Substitutions in a minibinder against the UvrC GIY-YIG domain

The target was the GIY-YIG domain of UvrABC system protein C from Coxiella burnetii.

Target sequence: TGSGVYQMQDAQGKVIYVGKARNLQKRVSSYFRRQLDSKTQAMMAQVQSIQTTITRNENEALLLEASFIKQFRPRYNV

Starting minibinder sequence: GSNDANGLRIDLSGARIVFALKFEIVRRIRRSGLSRRKKRALLRLSDREFGPFFAQIRRAVLKGESPRLDEAAVEAAGERVLAALAAAQ

The two are predicted to dock like this:
Amino acid sequence: TGSGVYQMQDAQGKVIYVGKARNLQKRVSSYFRRQLDSKTQAMMAQVQSIQTTITRNENEALLLEASFIKQFRPRYNV
Amino acid sequence: GSNDANGLRIDLSGARIVFALKFEIVRRIRRSGLSRRKKRALLRLSDREFGPFFAQIRRAVLKGESPRLDEAAVEAAGERVLAALAAAQ
Repeated sequence: TGSGVYQMQDAQGKVIYVGKARNLQKRVSSYFRRQLDSKTQAMMAQVQSIQTTITRNENEALLLEASFIKQFRPRYNV
Repeated sequence: GSNDANGLRIDLSGARIVFALKFEIVRRIRRSGLSRRKKRALLRLSDREFGPFFAQIRRAVLKGESPRLDEAAVEAAGERVLAALAAAQ
């Protein structure tokens, strides 16, 4: 029940990053370390909310991640 | 609510100040004309001052909760680092 995708949204509600994880809460919490690279730090300064979506397995997470990236074209997913 | 069976929503509005403030302070330290030794000392001070707030955020996120920081405490930590930066110049 821990695998899935997450969407990071800015203050305007725009999705600016999509990621996937085998353990969503562990992955999302890692963004709140003291030491982040400069790109990730700049991104996190823009994030207002994070929405998670649980999937049944990692393959579903992969497909859903791809679908969200296609749908939202998030700025930080280049 | 926002924590339904298919996932949850974590609102960072109560914690955004720490990212914005630390980012700006680190930028000022790095752009200063200080020696590498003084910059390293100030960056270590920044990590010490802001570390507890990041730990608080991480604990809330691991519980699936939206973090709420004491903004005055965050601002005070930032002011202490900025005061040290000013004194080093």

All structures and outcomes here were predicted by computer, and no binding was measured.

The first step, D11→P/F54→Y in the binder, was predicted to destabilize the complex greatly. On the second helix, Y54 kept the phenylalanine's contacts with target F32 and R34 and added R33. On the binder's strand, position 11 only grazed target Q48 and S49 before and after. These contacts did not explain the loss, although proline, with its restricted backbone, may have suited the strand poorly.

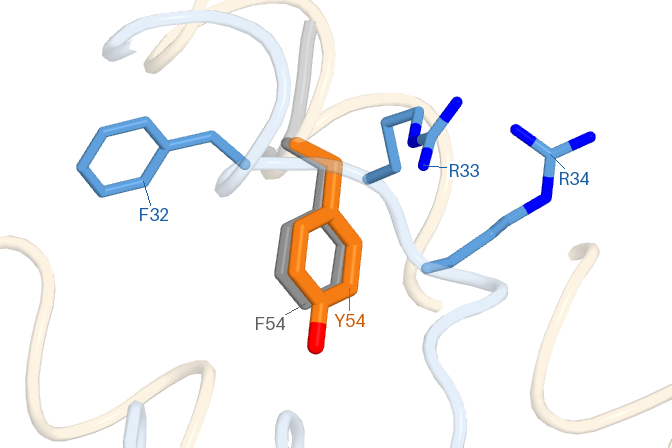
Binder F54→Y, with the old side chain in gray, the new one in orange and target F32, R33 and R34 in blue. In every panel, a dashed line is a polar contact in that particular model; only those that persist from model to model count as bonds in the text.

The starting design remained the incumbent, the best so far, and against it S2→P/I57→R gave much weaker predicted binding. R57 lay against target F32 as the isoleucine had, but binder F54 lost that contact, and hydrogen bonds to target Q9 and Q35 disappeared. A charge beside the aromatic ring may have disturbed the packing, though P2, which just reached target Q51, could not be ruled out.

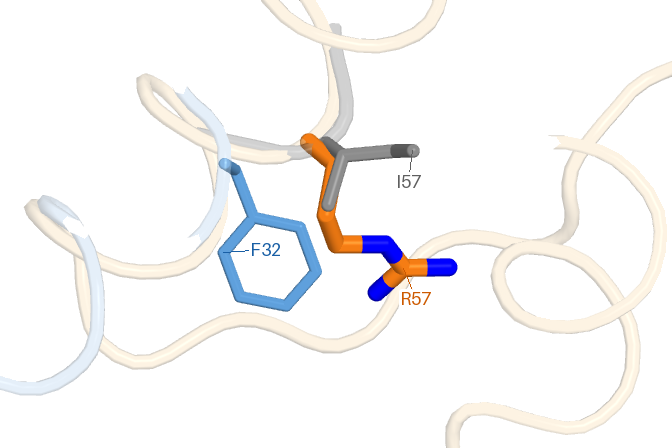
Binder I57→R beside target F32.

F23→N/F54→L left predicted binding about the same and was not kept. On the first helix, N23 still rested on target Q41, while L54 held target R34 but let go of F32. That both rings could go at once suggested that neither was essential in this design.

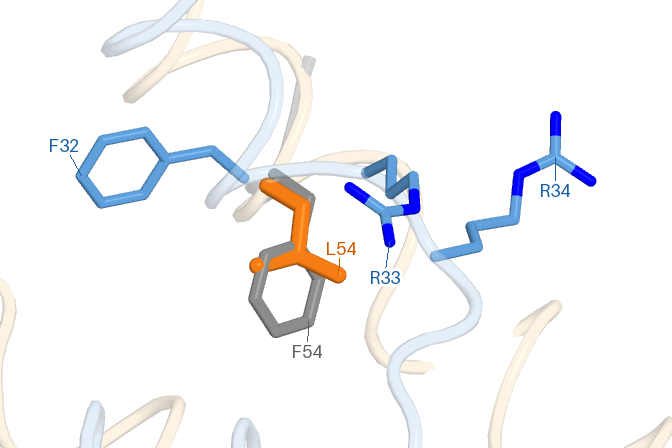
Binder F54→L with target F32, R33 and R34.

With R9→Y/R16→V, the predicted stability of the complex was again little changed, and the incumbent stayed. Y9 preserved the arginine's hydrogen bond to target S49 and packed there, but lost the bond to target Q9. Position 16 only skimmed the target around A45, V47 and Q48 with either side chain.

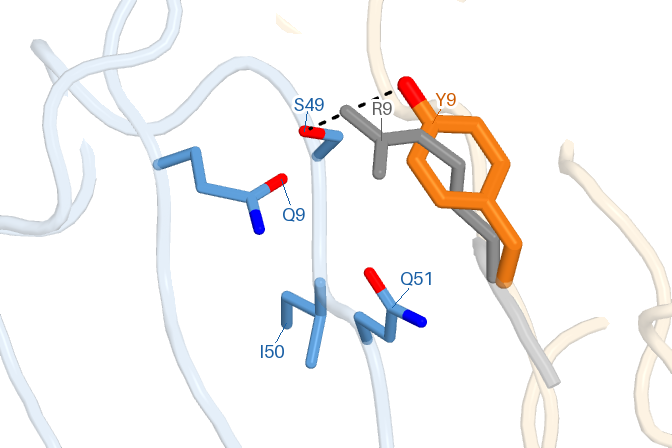
Binder R9→Y near target Q9, S49, I50 and Q51.

N6→F/L62→N was predicted neither to stabilize nor to destabilize the complex, and was set aside. F6 lost the backbone hydrogen bond to target I54. N62 exchanged the leucine's packing on target S29 for hydrogen bonds to S29 and the backbone of Q25. The changes may have cancelled, or each may have mattered little.

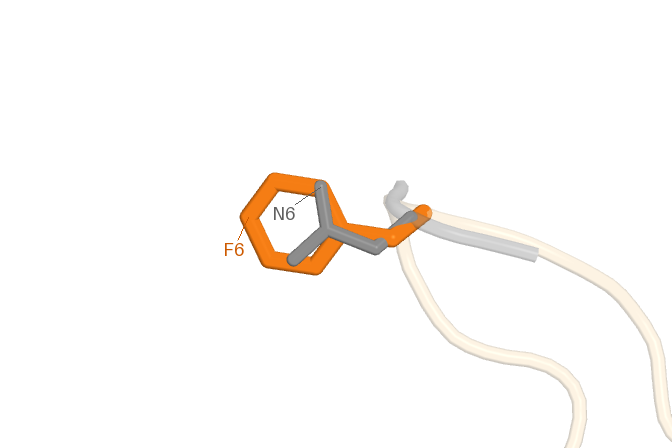
Binder N6→F, with no target residue near enough to be drawn.

F23→Y/V26→F made predicted binding much stronger, and this variant became the incumbent. Where F23 had packed only against target Q41, Y23 spread across Q41, A42 and A45. V26 had made no lasting contact, whereas F26 reached target S38 and Q41. Binder K22 and D47 also settled against target R34, although L12 and F19 gave up some packing. The larger side chains, about a helical turn apart, probably covered the face of the target helix more fully, since flat rings can lie along the carbon chain of a glutamine and over small alanines.

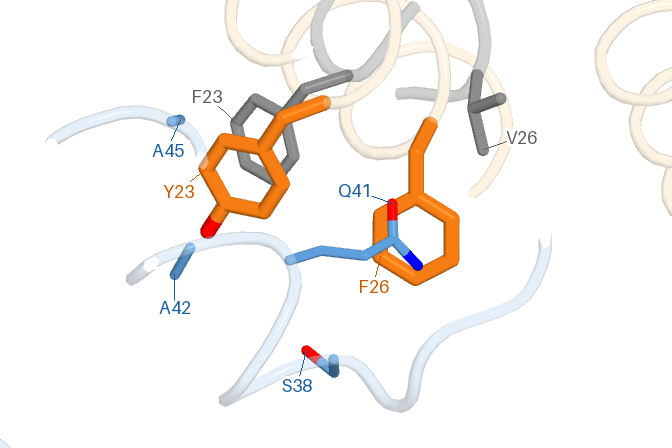
Binder F23→Y/V26→F with target S38, Q41, A42 and A45.

On this new background, L12→V/D47→Y was predicted to destabilize the complex. In the loop after the strand, V12 kept the backbone hydrogen bond to target Q48 and the contact with F32, but traded I50 for packing on V47 and Q48. Y47 lost the aspartate's hydrogen bond to target Q35. Farther away, binder Y23 lost target A45 and F26 lost S38 and Q41, so part of the cost may have been indirect.

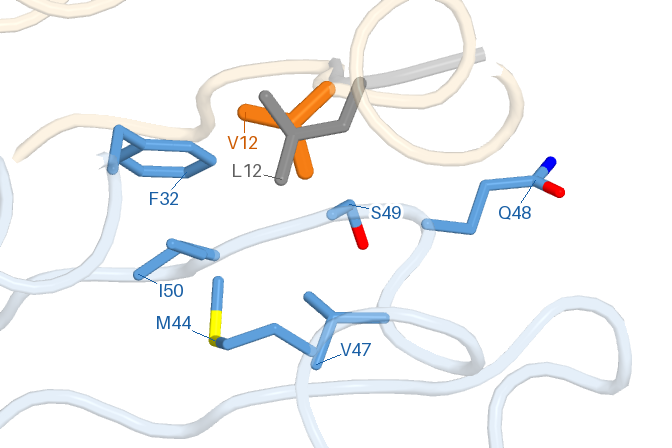
Binder L12→V among target F32, M44, V47, Q48, S49 and I50.

Predicted binding held level with L12→I/F54→I, which was not adopted. I12 shifted from target I50 toward V47 and Q48, much as valine had, and I54 retained the phenylalanine's contacts with target F32, R33 and R34. This time binder Y23 and F26 kept their packing, which might explain why these substitutions were tolerated.

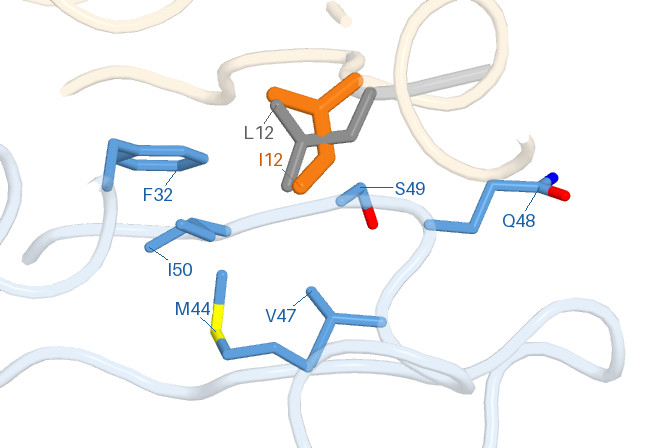
Binder L12→I among target F32, M44, V47, Q48, S49 and I50.

R16→V/R58→Y weakened predicted binding. In the incumbent, R58 both lay against target F32 and hydrogen-bonded to its backbone; Y58 did neither and rested on target S29. Position 16 remained marginal, and V16 had appeared earlier in a neutral pair. The likelier cause was therefore the loss of R58, whose long chain could pack while its tip donated a hydrogen bond.

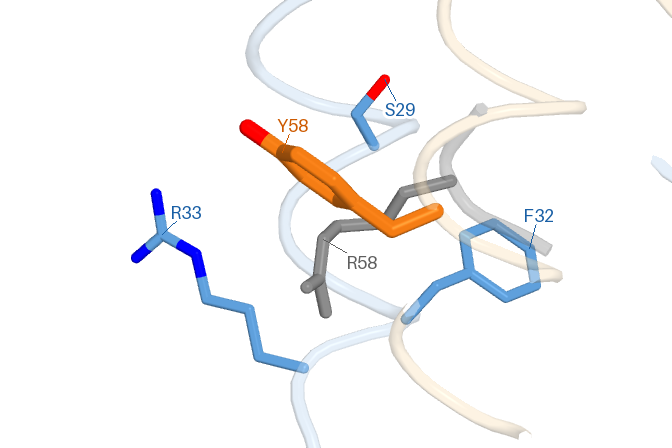
Binder R58→Y with target S29, F32 and R33.

A large destabilization was predicted for A20→T/F26→Q. T20, like the alanine, hardly met target A45. Q26 formed a hydrogen bond to target Q41 but gave up the ring's packing on S38 and Q41, and binder K22 and F54 no longer packed against target R34. A polar contact, which must compete with water, appeared to be a poor replacement for the aromatic surface.

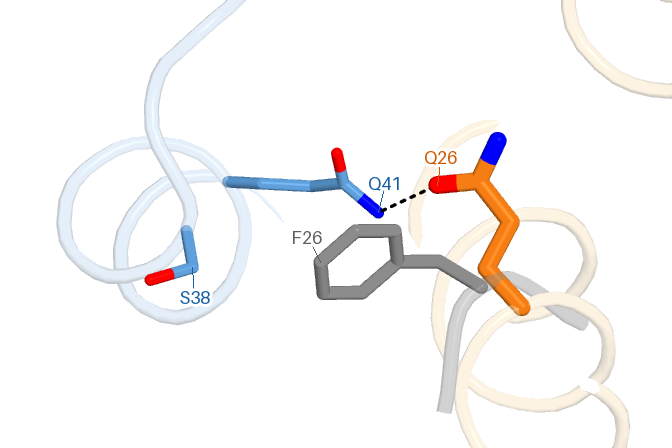
Binder F26→Q beside target S38 and Q41.

Predicted binding was also weaker after L8→G/I10→F. Both strand positions kept their backbone hydrogen bonds to the target's I50 to T52 stretch, and F10 even added packing on target V28 and I50. The contacts thus offered no clear reason. Glycine's flexibility may have made the strand costlier to order, or the ring may have been too bulky.

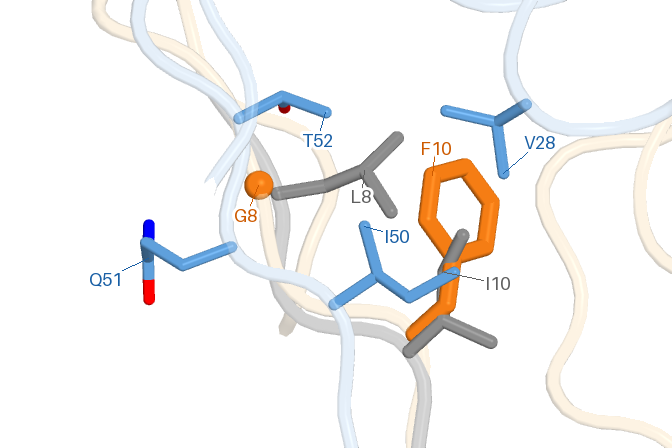
Binder L8→G/I10→F with target V28, I50, Q51 and T52.

The next step, L8→H/A20→V, was predicted to stabilize the complex, and both substitutions were carried forward. H8 made the same backbone hydrogen bonds to target Q51 and T52 as the leucine. V20 packed against target A45, which the alanine had scarcely reached, and binder R9 and S13 gained packing on target S49 and Q48, respectively. Valine plausibly filled a small nonpolar gap between the helices, though it was not tested alone.

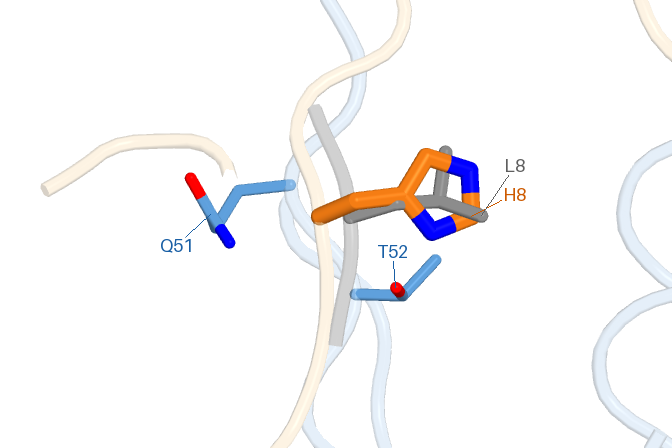
Binder L8→H alongside target Q51 and T52.

Relative to that incumbent, S2→E/Y23→L gave weaker predicted binding. E2 had no persistent contact, where serine had brushed target Q51. L23 held target Q41 but not A42 or A45, and neighbouring binder F26 came away from target S38 and Q41. The tyrosine may thus have both covered the target helix and helped to position F26.

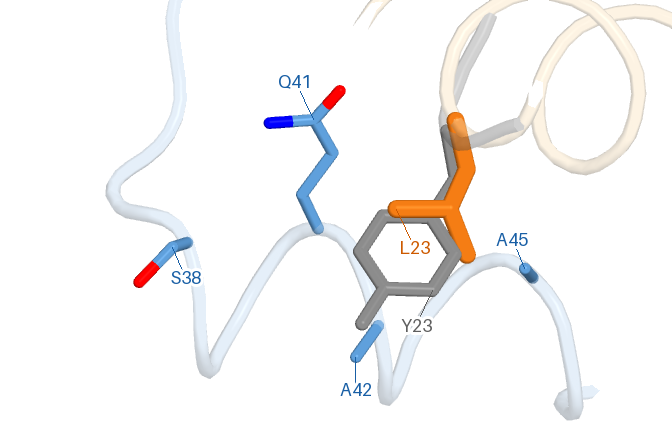
Binder Y23→L with target S38, Q41, A42 and A45.

R9→N/V61→E made no appreciable difference to predicted binding, so the incumbent stood. Of the arginine's hydrogen bonds to target Q9, S49 and Q51, N9 kept only the last. E61 stayed against target F32 and added a hydrogen bond to S29. Together with the earlier tyrosine, this suggested that position 9 did not depend on arginine.

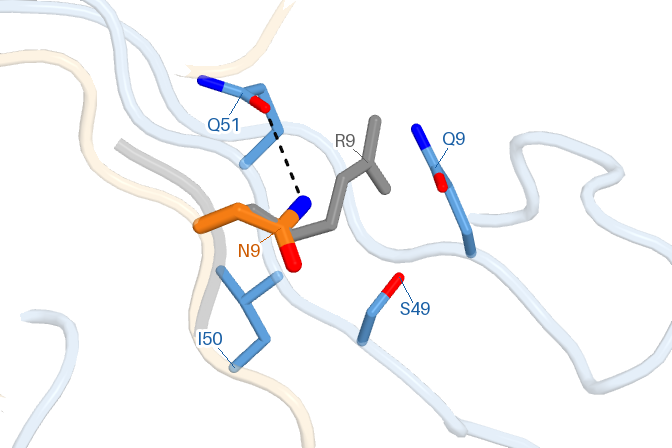
Binder R9→N near target Q9, S49, I50 and Q51.

The complex was predicted to be about as stable with H8→L/F54→L, and the pair was not retained. The backbone bonds from position 8 to target Q51 and T52 persisted, while L54 kept target F32 and R34 but lost R33. The tolerated return to L8 hinted that V20 had mattered more than H8 in the earlier gain, unless L54 masked a loss.

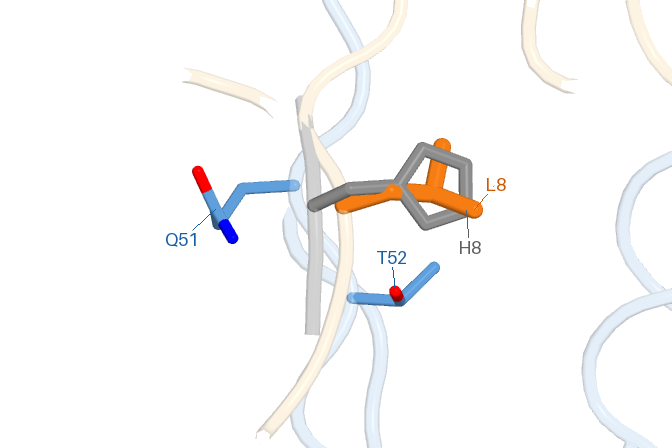
Binder H8→L alongside target Q51 and T52.

G7→Q/F26→L was predicted to destabilize the complex severely. Q7 packed against target T53, where glycine had only skimmed the target strand, but binder H8 lost its bond to target Q51. L26 no longer reached target S38 and merely brushed Q41, and binder V20 lost target A45. The result again pointed to the ring at position 26, although replacing the glycine may have contributed.

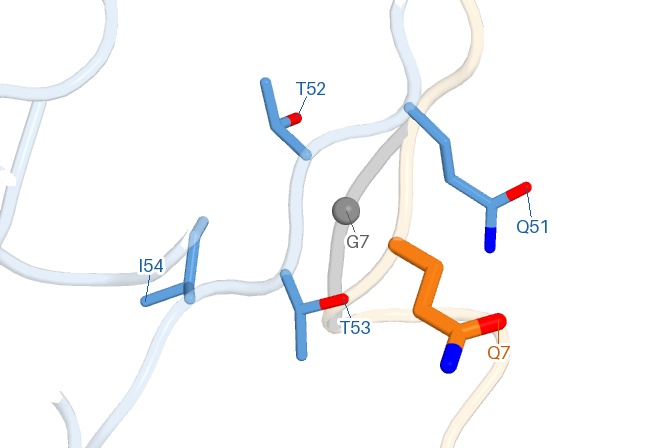
Binder G7→Q with target Q51, T52, T53 and I54.

F19→P/F54→L strengthened predicted binding, and the variant became the incumbent. P19 kept target M44 but gave up F32, and L54 again held target F32 and R34 without R33. Binder L12 gained packing on target V47 and Q48, and R58 on S29, while several other contacts lapsed. Smaller side chains may have let the binder settle differently around target F32, but the contacts did not clearly explain the gain, and proline usually disfavors a helix. L54 had twice appeared in neutral pairs, which suggested a role for P19 or for the combination.

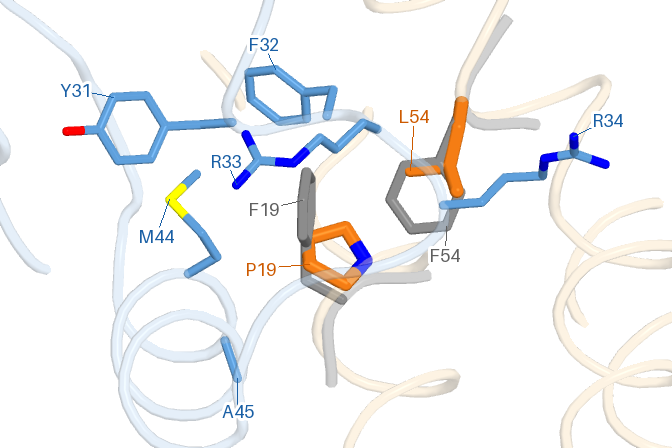
Binder F19→P/F54→L with target Y31, F32, R33, R34, M44 and A45.

That variant was the best overall. It carried L8→H/F19→P/A20→V/F23→Y/V26→F/F54→L, its interface was modelled with confidence, and its predicted binding was much stronger than that of the starting design.

Final sequence: GSNDANGHRIDLSGARIVPVLKYEIFRRIRRSGLSRRKKRALLRLSDREFGPFLAQIRRAVLKGESPRLDEAAVEAAGERVLAALAAAQ

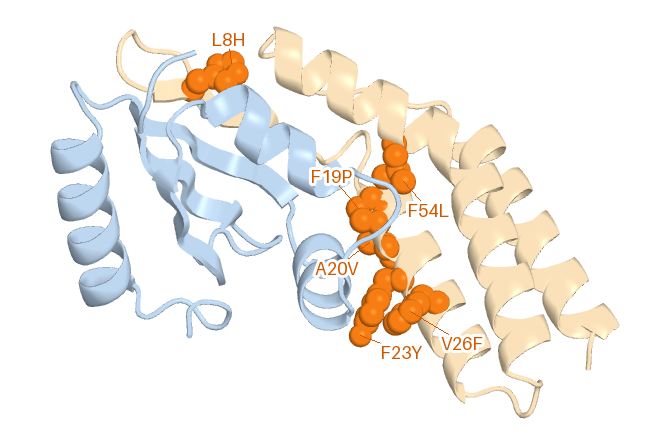
The whole final complex, with the target in pale blue, the binder in pale orange and the side chains that differ from the start as orange spheres.

Most consistently, the predictions favored covering the target helix from S38 to A45 with aromatic side chains, tyrosine at binder position 23 and phenylalanine at 26, probably helped by a small hydrophobic residue at 20. They also favored designs in which binder positions 8, 10 and 12 paired through the backbone with target T52, I50 and Q48, leaving some freedom in the side chains at 8, 9 and 12. Around target F32, the preferred design placed aliphatic residues at 12, 54 and 57 and an arginine at 58 that reached the target backbone, with proline at 19 against target M44.

The predictions disfavored replacing Y23 or F26 with non-aromatic residues, a charge at 57, tyrosine at 47 or 58, and glycine at 8 or proline at 11 in the binder's strand. Each of these cautions was an inference, because every substitution came paired with another.